The target was sirohydrochlorin chelatase from Campylobacterales, represented by a sequence that may be a single domain of the protein.

Target sequence: MDKKIGIILVAHGSKHKKSNDEFIQLCDSIRVENLDKFDFIEHAFLEFEEPTIEMAIKSVHERSIDNVSVYPYFLNSGKHVSVDLPFIISEVETLYPSMKIELLNHFGSSKSILSIISSDLEAVL

The binder was a helical miniprotein of 94 residues that started from this sequence: NNNMSIEELVERIKEIAEEIKAILSKEPDLRRRRAVFNKIVEINKFIAQMEEKGASKELIERVKAIRDEAIDSFFKWIARLRKKLRREGLLPLQ

Predicted structure:
Amino acid sequence: MDKKIGIILVAHGSKHKKSNDEFIQLCDSIRVENLDKFDFIEHAFLEFEEPTIEMAIKSVHERSIDNVSVYPYFLNSGKHVSVDLPFIISEVETLYPSMKIELLNHFGSSKSILSIISSDLEAVL
Amino acid sequence: NNNMSIEELVERIKEIAEEIKAILSKEPDLRRRRAVFNKIVEINKFIAQMEEKGASKELIERVKAIRDEAIDSFFKWIARLRKKLRREGLLPLQ
């Protein structure tokens, strides 16, 4: 029996539409690439744009998905990663007691980040 | 063991949901945010009591639907609160 797994990809959000659209396009590509692995993949913004993290989690709940992983699309572990996201997740888990919401390590902490940067830098040679 | 019957718990949940609706009809602010959060927590405590007392799955699903509608309204209302605090220079998130 397979557990349903939801993924929420979170960015800070921006008043600049292009920045938000770039993230949304990336999230759409991630969704297409992973159609057979996860039951729900959606984007959210911490500030400036919708959906909010709360709205995205509510959408997962409406699909009867109780296991959710939140992936912070942040380069650094500033206040948003270390304080704001854990606080929001804790509150939402309190409101939806059936849900388990895991905060994943942020993008910038990935062990692959060195390889990505090194590969991109090779274009200079 | 508390003294409320399943029927009394259902009625209390409905009353709290109406109290939440009344608060959410007002301007968003941080004090009202905390009040609504605590009321939803109270609904969850009553649902847990209904489960302990053996309420039917159908009845539990109905009261959870009442809670979930309140939560949906609350999340939309919080989004408006964040916009208001940002505009006023009071937003704690940076």
């Amino acid at each position: 029996m397979d557990k349903k797994i939801g993924i929420i990809l979170v960015a800070h959000g921006s008043k600049h539409k292009k920045s938000n659209d770039e993230f949304i396009q990336l999230c759409d590509s991630i969704r297409v690439e992973n159609l057979d692995k996860f039951d729900f993949i959606e984007h959210a913004f911490l500030e400036f744009e919708e959906p909010t993290i709360e709205m995205a989690i509510k959408s997962v709940h409406e699909r009867s998905i109780d296991n959710v992983s939140v992936y912070p699309y942040f380069l650094n572990s500033g206040k948003h990663v270390s304080v704001d996201l854990p606080f929001i997740i804790s509150e939402v888990e309190t409101l939806y007691p059936s849900m388990k919401i895991e905060l994943l390590n942020h993008f910038g902490s990935s062990k692959s980040i060195l390889s990505i940067i090194s590969s991109d830098l090779e274009a200079v040679l | 063991n508390n003294n409320m019957s399943i029927e009394e718990l259902v009625e209390r949940i409905k009353e709290i949901a109406e109290e939440i609706k009344a608060i959410l009809s007002k301007e968003p602010d941080l004090r009202r945010r905390r009040a609504v959060f605590n009321k939803i927590v109270e609904i969850n405590k009553f649902i847990a009591q209904m489960e302990e007392k053996g309420a039917s799955k159908e009845l539990i699903e109905r009261v959870k639907a009442i809670r979930d509608e309140a939560i949906d309204s609350f999340f939309k209302w919080i989004a408006r609160l964040r916009k208001k605090l940002r505009r006023e220079g009071l937003l704690p998130l940076q």

The site on the target was mostly helical. It combined the nonpolar side chains of F87, I88, V92 and L95 with the charged E54, K58, D84 and E91, and it took in loop residues such as E47, F48, Y96 and P97. The starting binder faced it with its second and third helices and a loop near its C-terminus.

All structures and outcomes here were computed, with effects on binding inferred from models of the complex and never measured. Each mutant was made from the incumbent, the best design up to that point, and compared with it.

The first mutant, F to L at position 75, was predicted to bind far more weakly than the incumbent. From the binder's third helix, F75 had lain against the target's E54, K58, V92, L95 and Y96. With leucine, the binder could not be placed reliably on the target. Leucine is also hydrophobic, so the likely loss was the breadth of the aromatic ring.

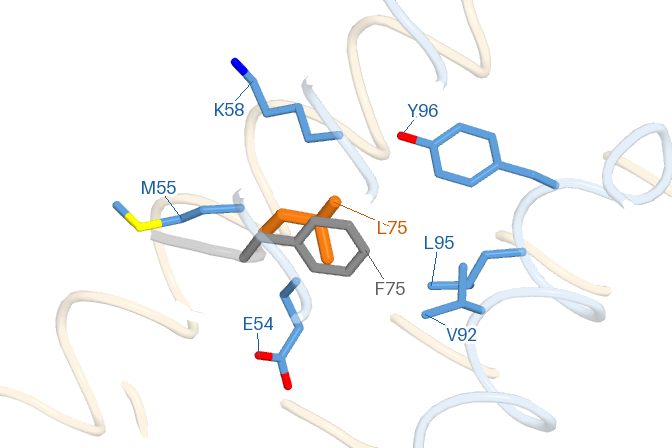
F to L at binder position 75, with the old side chain in gray, the new one in orange, and target E54, M55, K58, V92, L95 and Y96 in blue. Each close-up shows one of several predicted models, with close polar atoms joined by dashes; the text follows the consensus of the predictions, so the two can differ.

For N to V at position 44, the model indicated severely impaired binding. N44, in the second helix, had hydrogen-bonded to the target backbone at T94 and L95 while resting against P97. Valine has no polar side-chain group to make such bonds, which may be why the mutant found no dependable binding arrangement.

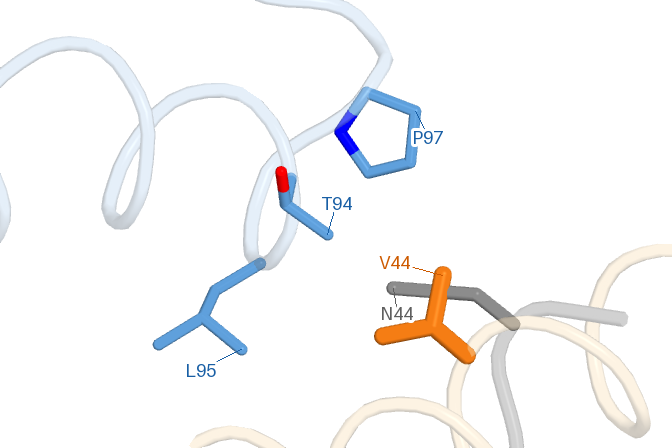
N to V at binder position 44, beside target T94, L95 and P97.

R to Q at position 67 was likely to be highly detrimental to binding. This third-helix arginine had only grazed the target's H61, L95, Y96 and P97, and glutamine kept no consistent contact. The binder's D68 lost its hydrogen bond to target H61, D72 its salt bridge to K58, and I71 its contact with L95. New contacts from binder I71 to target K58 and from binder K76 to target M55 suggested that the helix had shifted.

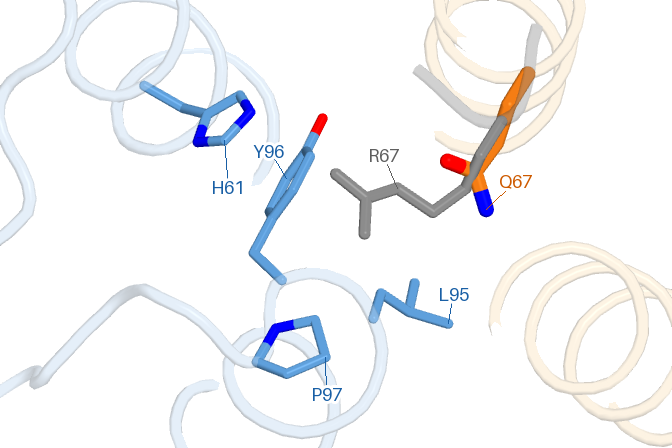
R to Q at binder position 67, near target H61, L95, Y96 and P97.

Weaker binding was computed for D to S at position 29. Neither residue at this binder loop position touched the target consistently, yet the binder's F75 lost contact with target V92. The effect was presumably indirect, and the contacts did not reveal its route.

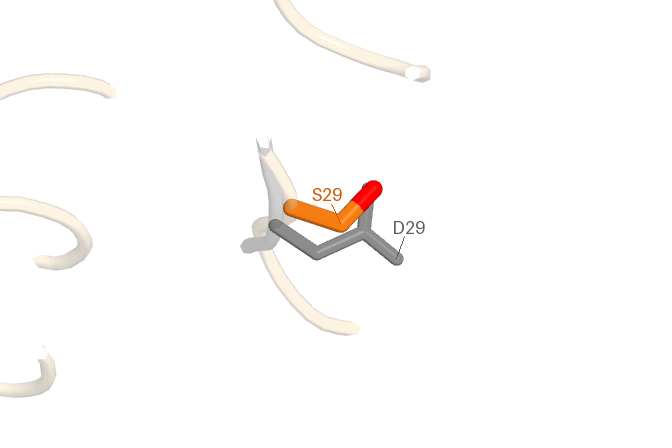
D to S at binder position 29, with no target residue close enough to be drawn.

The mutant with F to L at position 74 fell far short of the incumbent in the predictions. F74, in the third helix, had leaned on target L95, and with leucine the modelled complex became uncertain. The ring may have been needed to reach L95 or to brace the binder's own helices.

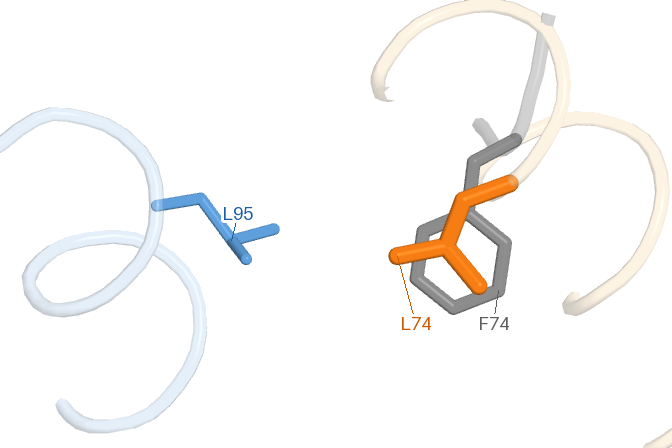
F to L at binder position 74, next to target L95.

Changing A to L at position 79 weakened predicted binding. Both side chains merely brushed the target's E50, T52 and M55 from the third helix, while the binder's F75 again lost target V92. The extra bulk gained no firm contact and may have nudged the helix out of position.

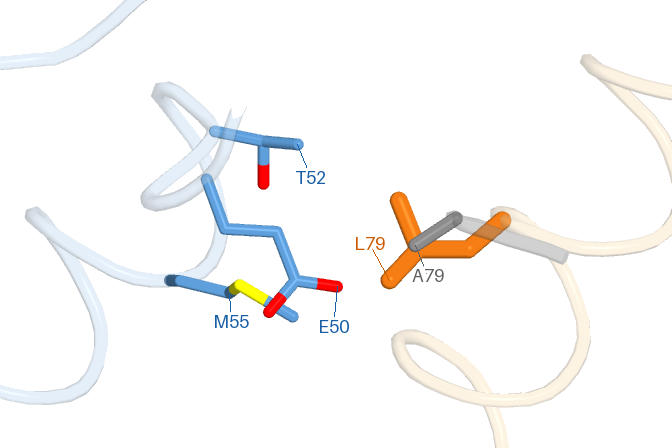
A to L at binder position 79, near target E50, T52 and M55.

The model reported greatly impaired binding for F to I at position 37. From the second helix, F37 had covered the target's E91, T94 and L95, and the isoleucine mutant settled into no trustworthy arrangement. A shorter side chain that branches close to the backbone probably could not span the same surface.

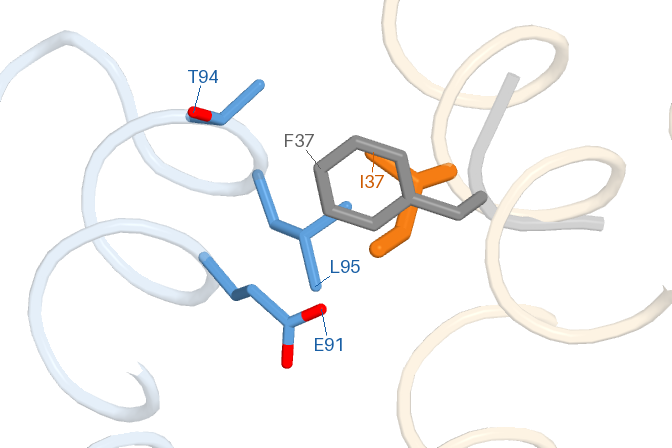
F to I at binder position 37, facing target E91, T94 and L95.

R to Q at position 33 was expected to be very damaging to binding. R33, in the second helix, had formed a salt bridge with target E91. Glutamine can hydrogen-bond but has no charge, and the model's failure to place this mutant firmly suggested that polarity alone was not enough.

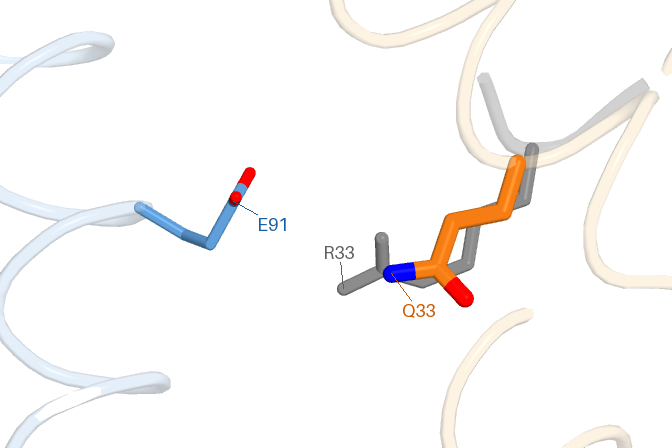
R to Q at binder position 33, opposite target E91.

Much weaker binding was computed for R to Y at position 67, and no reliable complex emerged. Neither glutamine nor an aromatic ring had now stood in for this arginine. Its length or charge may have mattered, although its faint contacts with the target did not account for so large an effect.

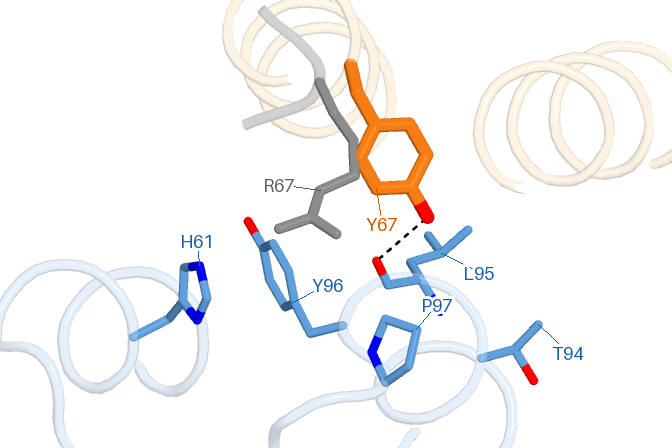
R to Y at binder position 67, near target H61, T94, L95, Y96 and P97.

With R to H at position 82, the mutant was predicted to do far worse than the incumbent. R82 had reached from the third helix to make a salt bridge with target E54. Histidine is shorter and mostly uncharged at neutral pH, so it probably could not maintain that pairing, and the binder's position became doubtful.

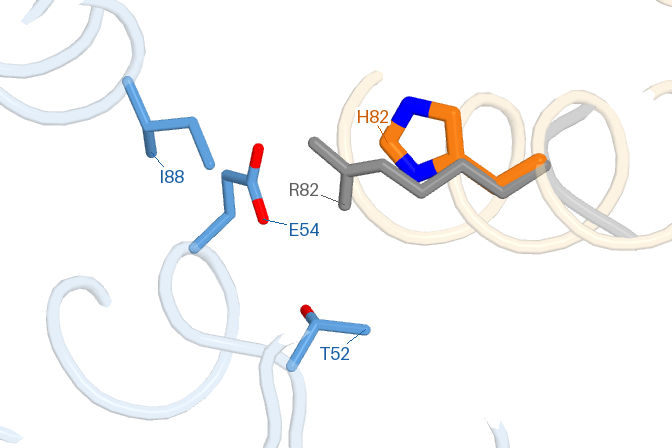
R to H at binder position 82, with the mutant laid onto the earlier design's pose beside target T52, E54 and I88.

Replacing I with F at position 71 sharply weakened predicted binding. I71, in the third helix, had nestled against the target's L95 and Y96, whereas the mutant could not be docked with any certainty. The space there may have suited a compact aliphatic group and been too tight for a rigid ring.

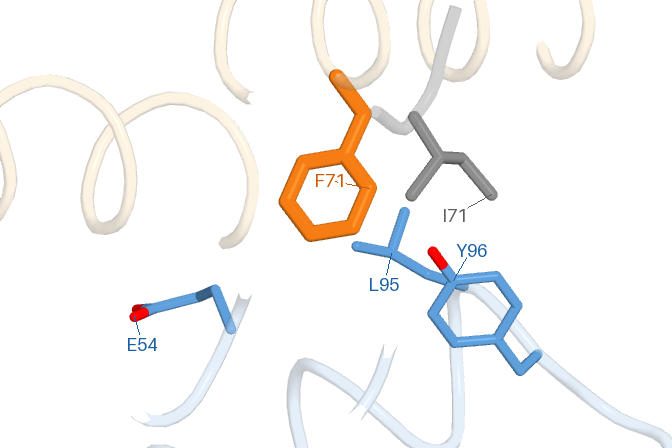
I to F at binder position 71, among target E54, L95 and Y96.

For I to V at position 20, the model indicated improved binding, and this mutant became the incumbent. The position lay in the first helix, where neither residue made lasting contact with the target. Removing one carbon might have adjusted the packing within the binder, but the interface offered no explanation.

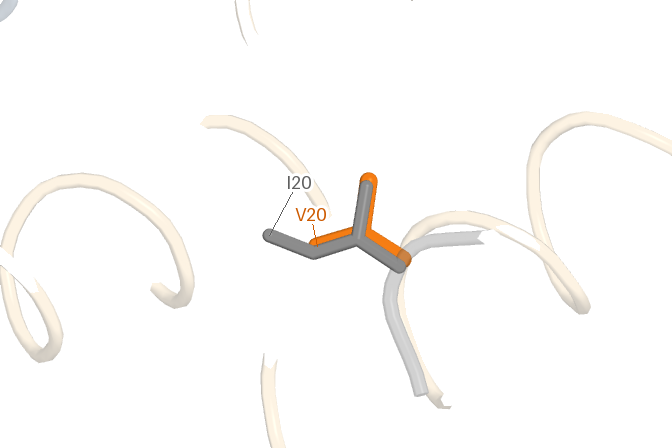
I to V at binder position 20, with no target residue close enough to be drawn.

R to E at position 82, made with V20 in place, was likely to be strongly detrimental to binding. It put a negative charge where arginine had paired with target E54, and the model gave no dependable complex. Repulsion may have contributed, but the histidine result suggested that losing the long, positive side chain was costly in itself.

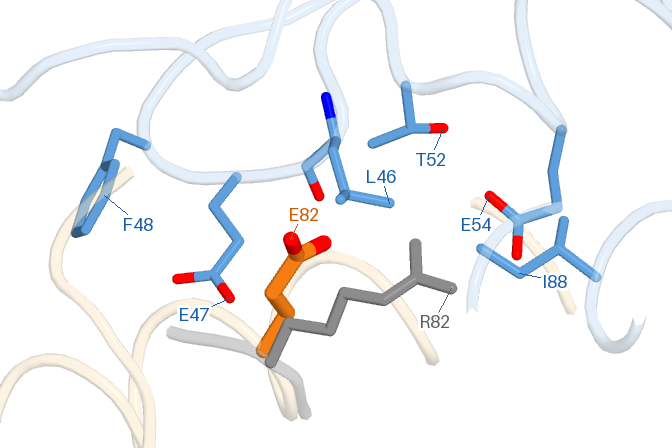
R to E at binder position 82, with the mutant laid onto the earlier design's pose near target L46, E47, F48, T52, E54 and I88.

Weaker binding was computed for L to G at position 93. In the incumbent, this leucine in the C-terminal loop had rested on the target's E47 and D84. Glycine kept no regular contact, probably because it offered no side chain to bury and left the loop more mobile.

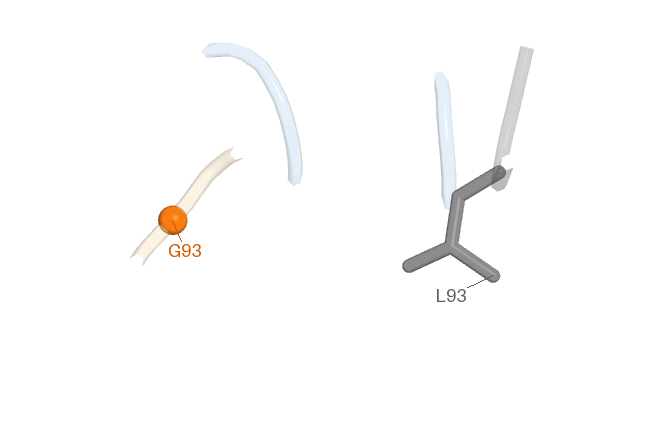
L to G at binder position 93, with the old binder laid onto the new pose and no target residue close enough to be drawn.

The mutant with K to L at position 64 roughly matched the incumbent in the predictions and was not kept. Neither side chain engaged the target steadily from this part of the third helix, which was consistent with a tolerance for exchanging a charge for a hydrophobic group.

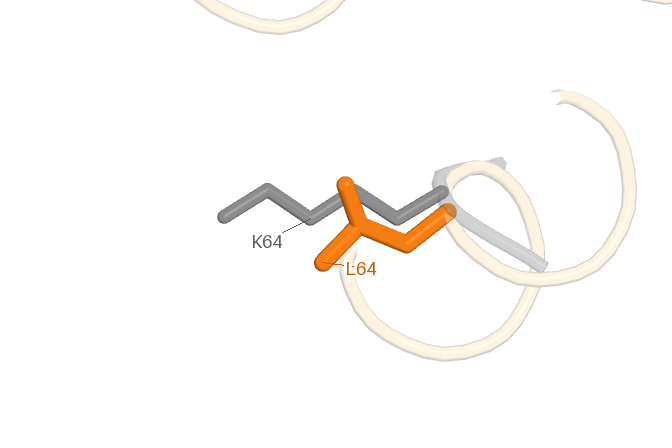
K to L at binder position 64, with no target residue close enough to be drawn.

Substituting R to W at position 33 greatly weakened predicted binding and left the binder's placement unresolved. Like glutamine, tryptophan could not form the salt bridge with target E91. With both a polar amide and a large ring faring poorly, positive charge was the most plausible requirement.

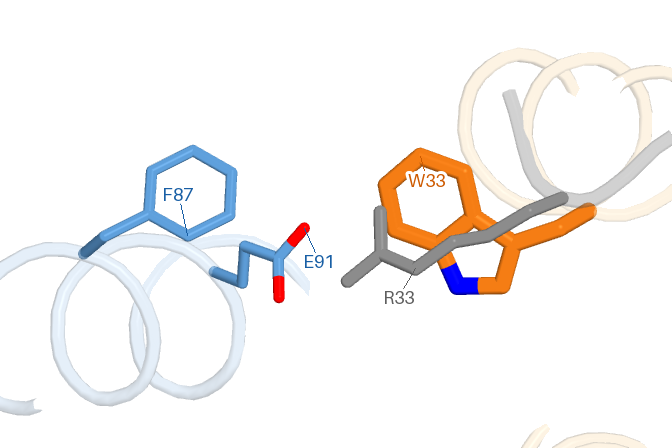
R to W at binder position 33, near target F87 and E91.

The model reported improved binding for D to G at position 72, and this mutant took over as the incumbent, retaining V20. D72 had lain against target K58 and formed a salt bridge with it, while glycine only skimmed that lysine. Glycine also tends to destabilize helices, so neither the contacts nor general chemistry readily explained the gain. Perhaps removing the side chain let the third helix sit more comfortably. A salt bridge in a model was evidently not always worth keeping.

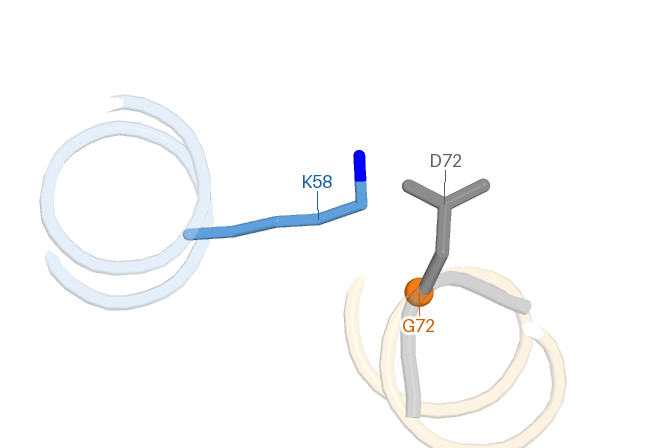
D to G at binder position 72, beside target K58.

F to V at position 37 was expected to be very harmful to binding. Valine still touched the target's E91 and L95 but no longer reached T94. The binder's N44 also lost its hydrogen bond to the backbone of target T94, and a new contact between binder R67 and target Y96 did not compensate. As with isoleucine, a small branched side chain seemed unable to replace the ring.

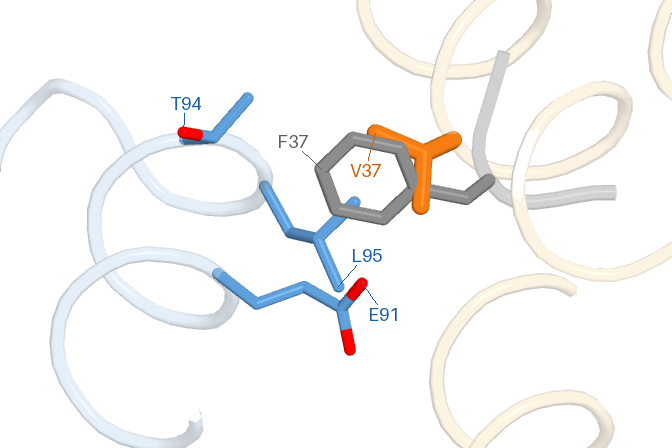
F to V at binder position 37, facing target E91, T94 and L95.

Tighter binding was computed for L to F at position 93, which made this mutant the incumbent. In the design carrying G72, the leucine had no longer held any steady contact with the target. Phenylalanine settled against the target's L46, E47, H80, D84 and I88. Together with the glycine result, this suggested that a large hydrophobic side chain could fill that patch and anchor the loop.

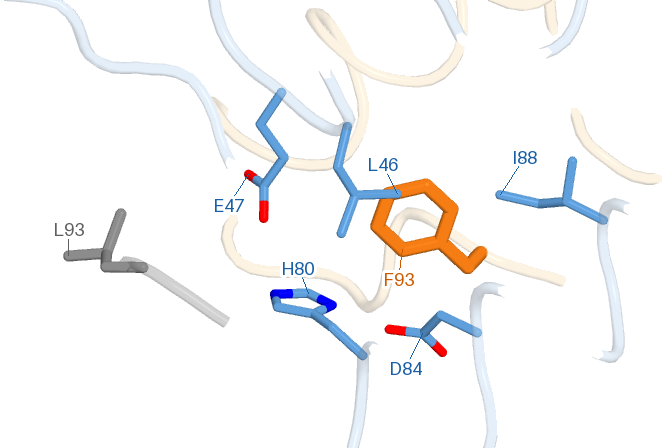
L to F at binder position 93, with the old binder laid onto the new pose by target L46, E47, H80, D84 and I88.

The best design overall therefore carried three substitutions: I to V at position 20, D to G at position 72 and L to F at position 93. It was predicted to bind far better than the starting design, and its interface was modelled with confidence.

Final sequence: NNNMSIEELVERIKEIAEEVKAILSKEPDLRRRRAVFNKIVEINKFIAQMEEKGASKELIERVKAIRDEAIGSFFKWIARLRKKLRREGLLPFQ

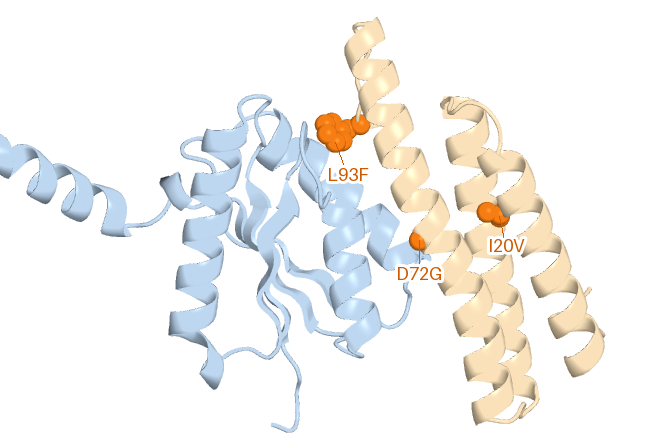
The whole final complex, with the target in pale blue, the binder in pale orange, and the side chains that differ from the start as orange spheres.

For this target, the predictions favored a hydrophobic cluster around its L95, with phenylalanine at binder positions 37, 74 and 75 and a compact isoleucine at 71. Binder I40 also contributed but was never varied. Beside this cluster, they favored asparagine at 44 to hydrogen-bond with the target backbone, and arginine at 67 despite its light contacts. A further phenylalanine at 93 suited the patch around target L46, H80 and I88.

The target's glutamates were best met by long, positive side chains, with binder R33 pairing with E91 and R82 with E54. The final model also joined binder R34 to target E91, R86 to E47 and D68 to H61, though no substitution tested those positions. Opposite target K58, glycine at 72 was preferred to aspartate, and away from the interface valine was favored at 20 and aspartate at 29, all for unclear reasons. The predictions argued against shrinking the interface phenylalanines, adding bulk at 71 or 79, removing the side chain at 93, replacing the amide at 44 with a nonpolar group, and giving up the arginines at 33, 67 or 82.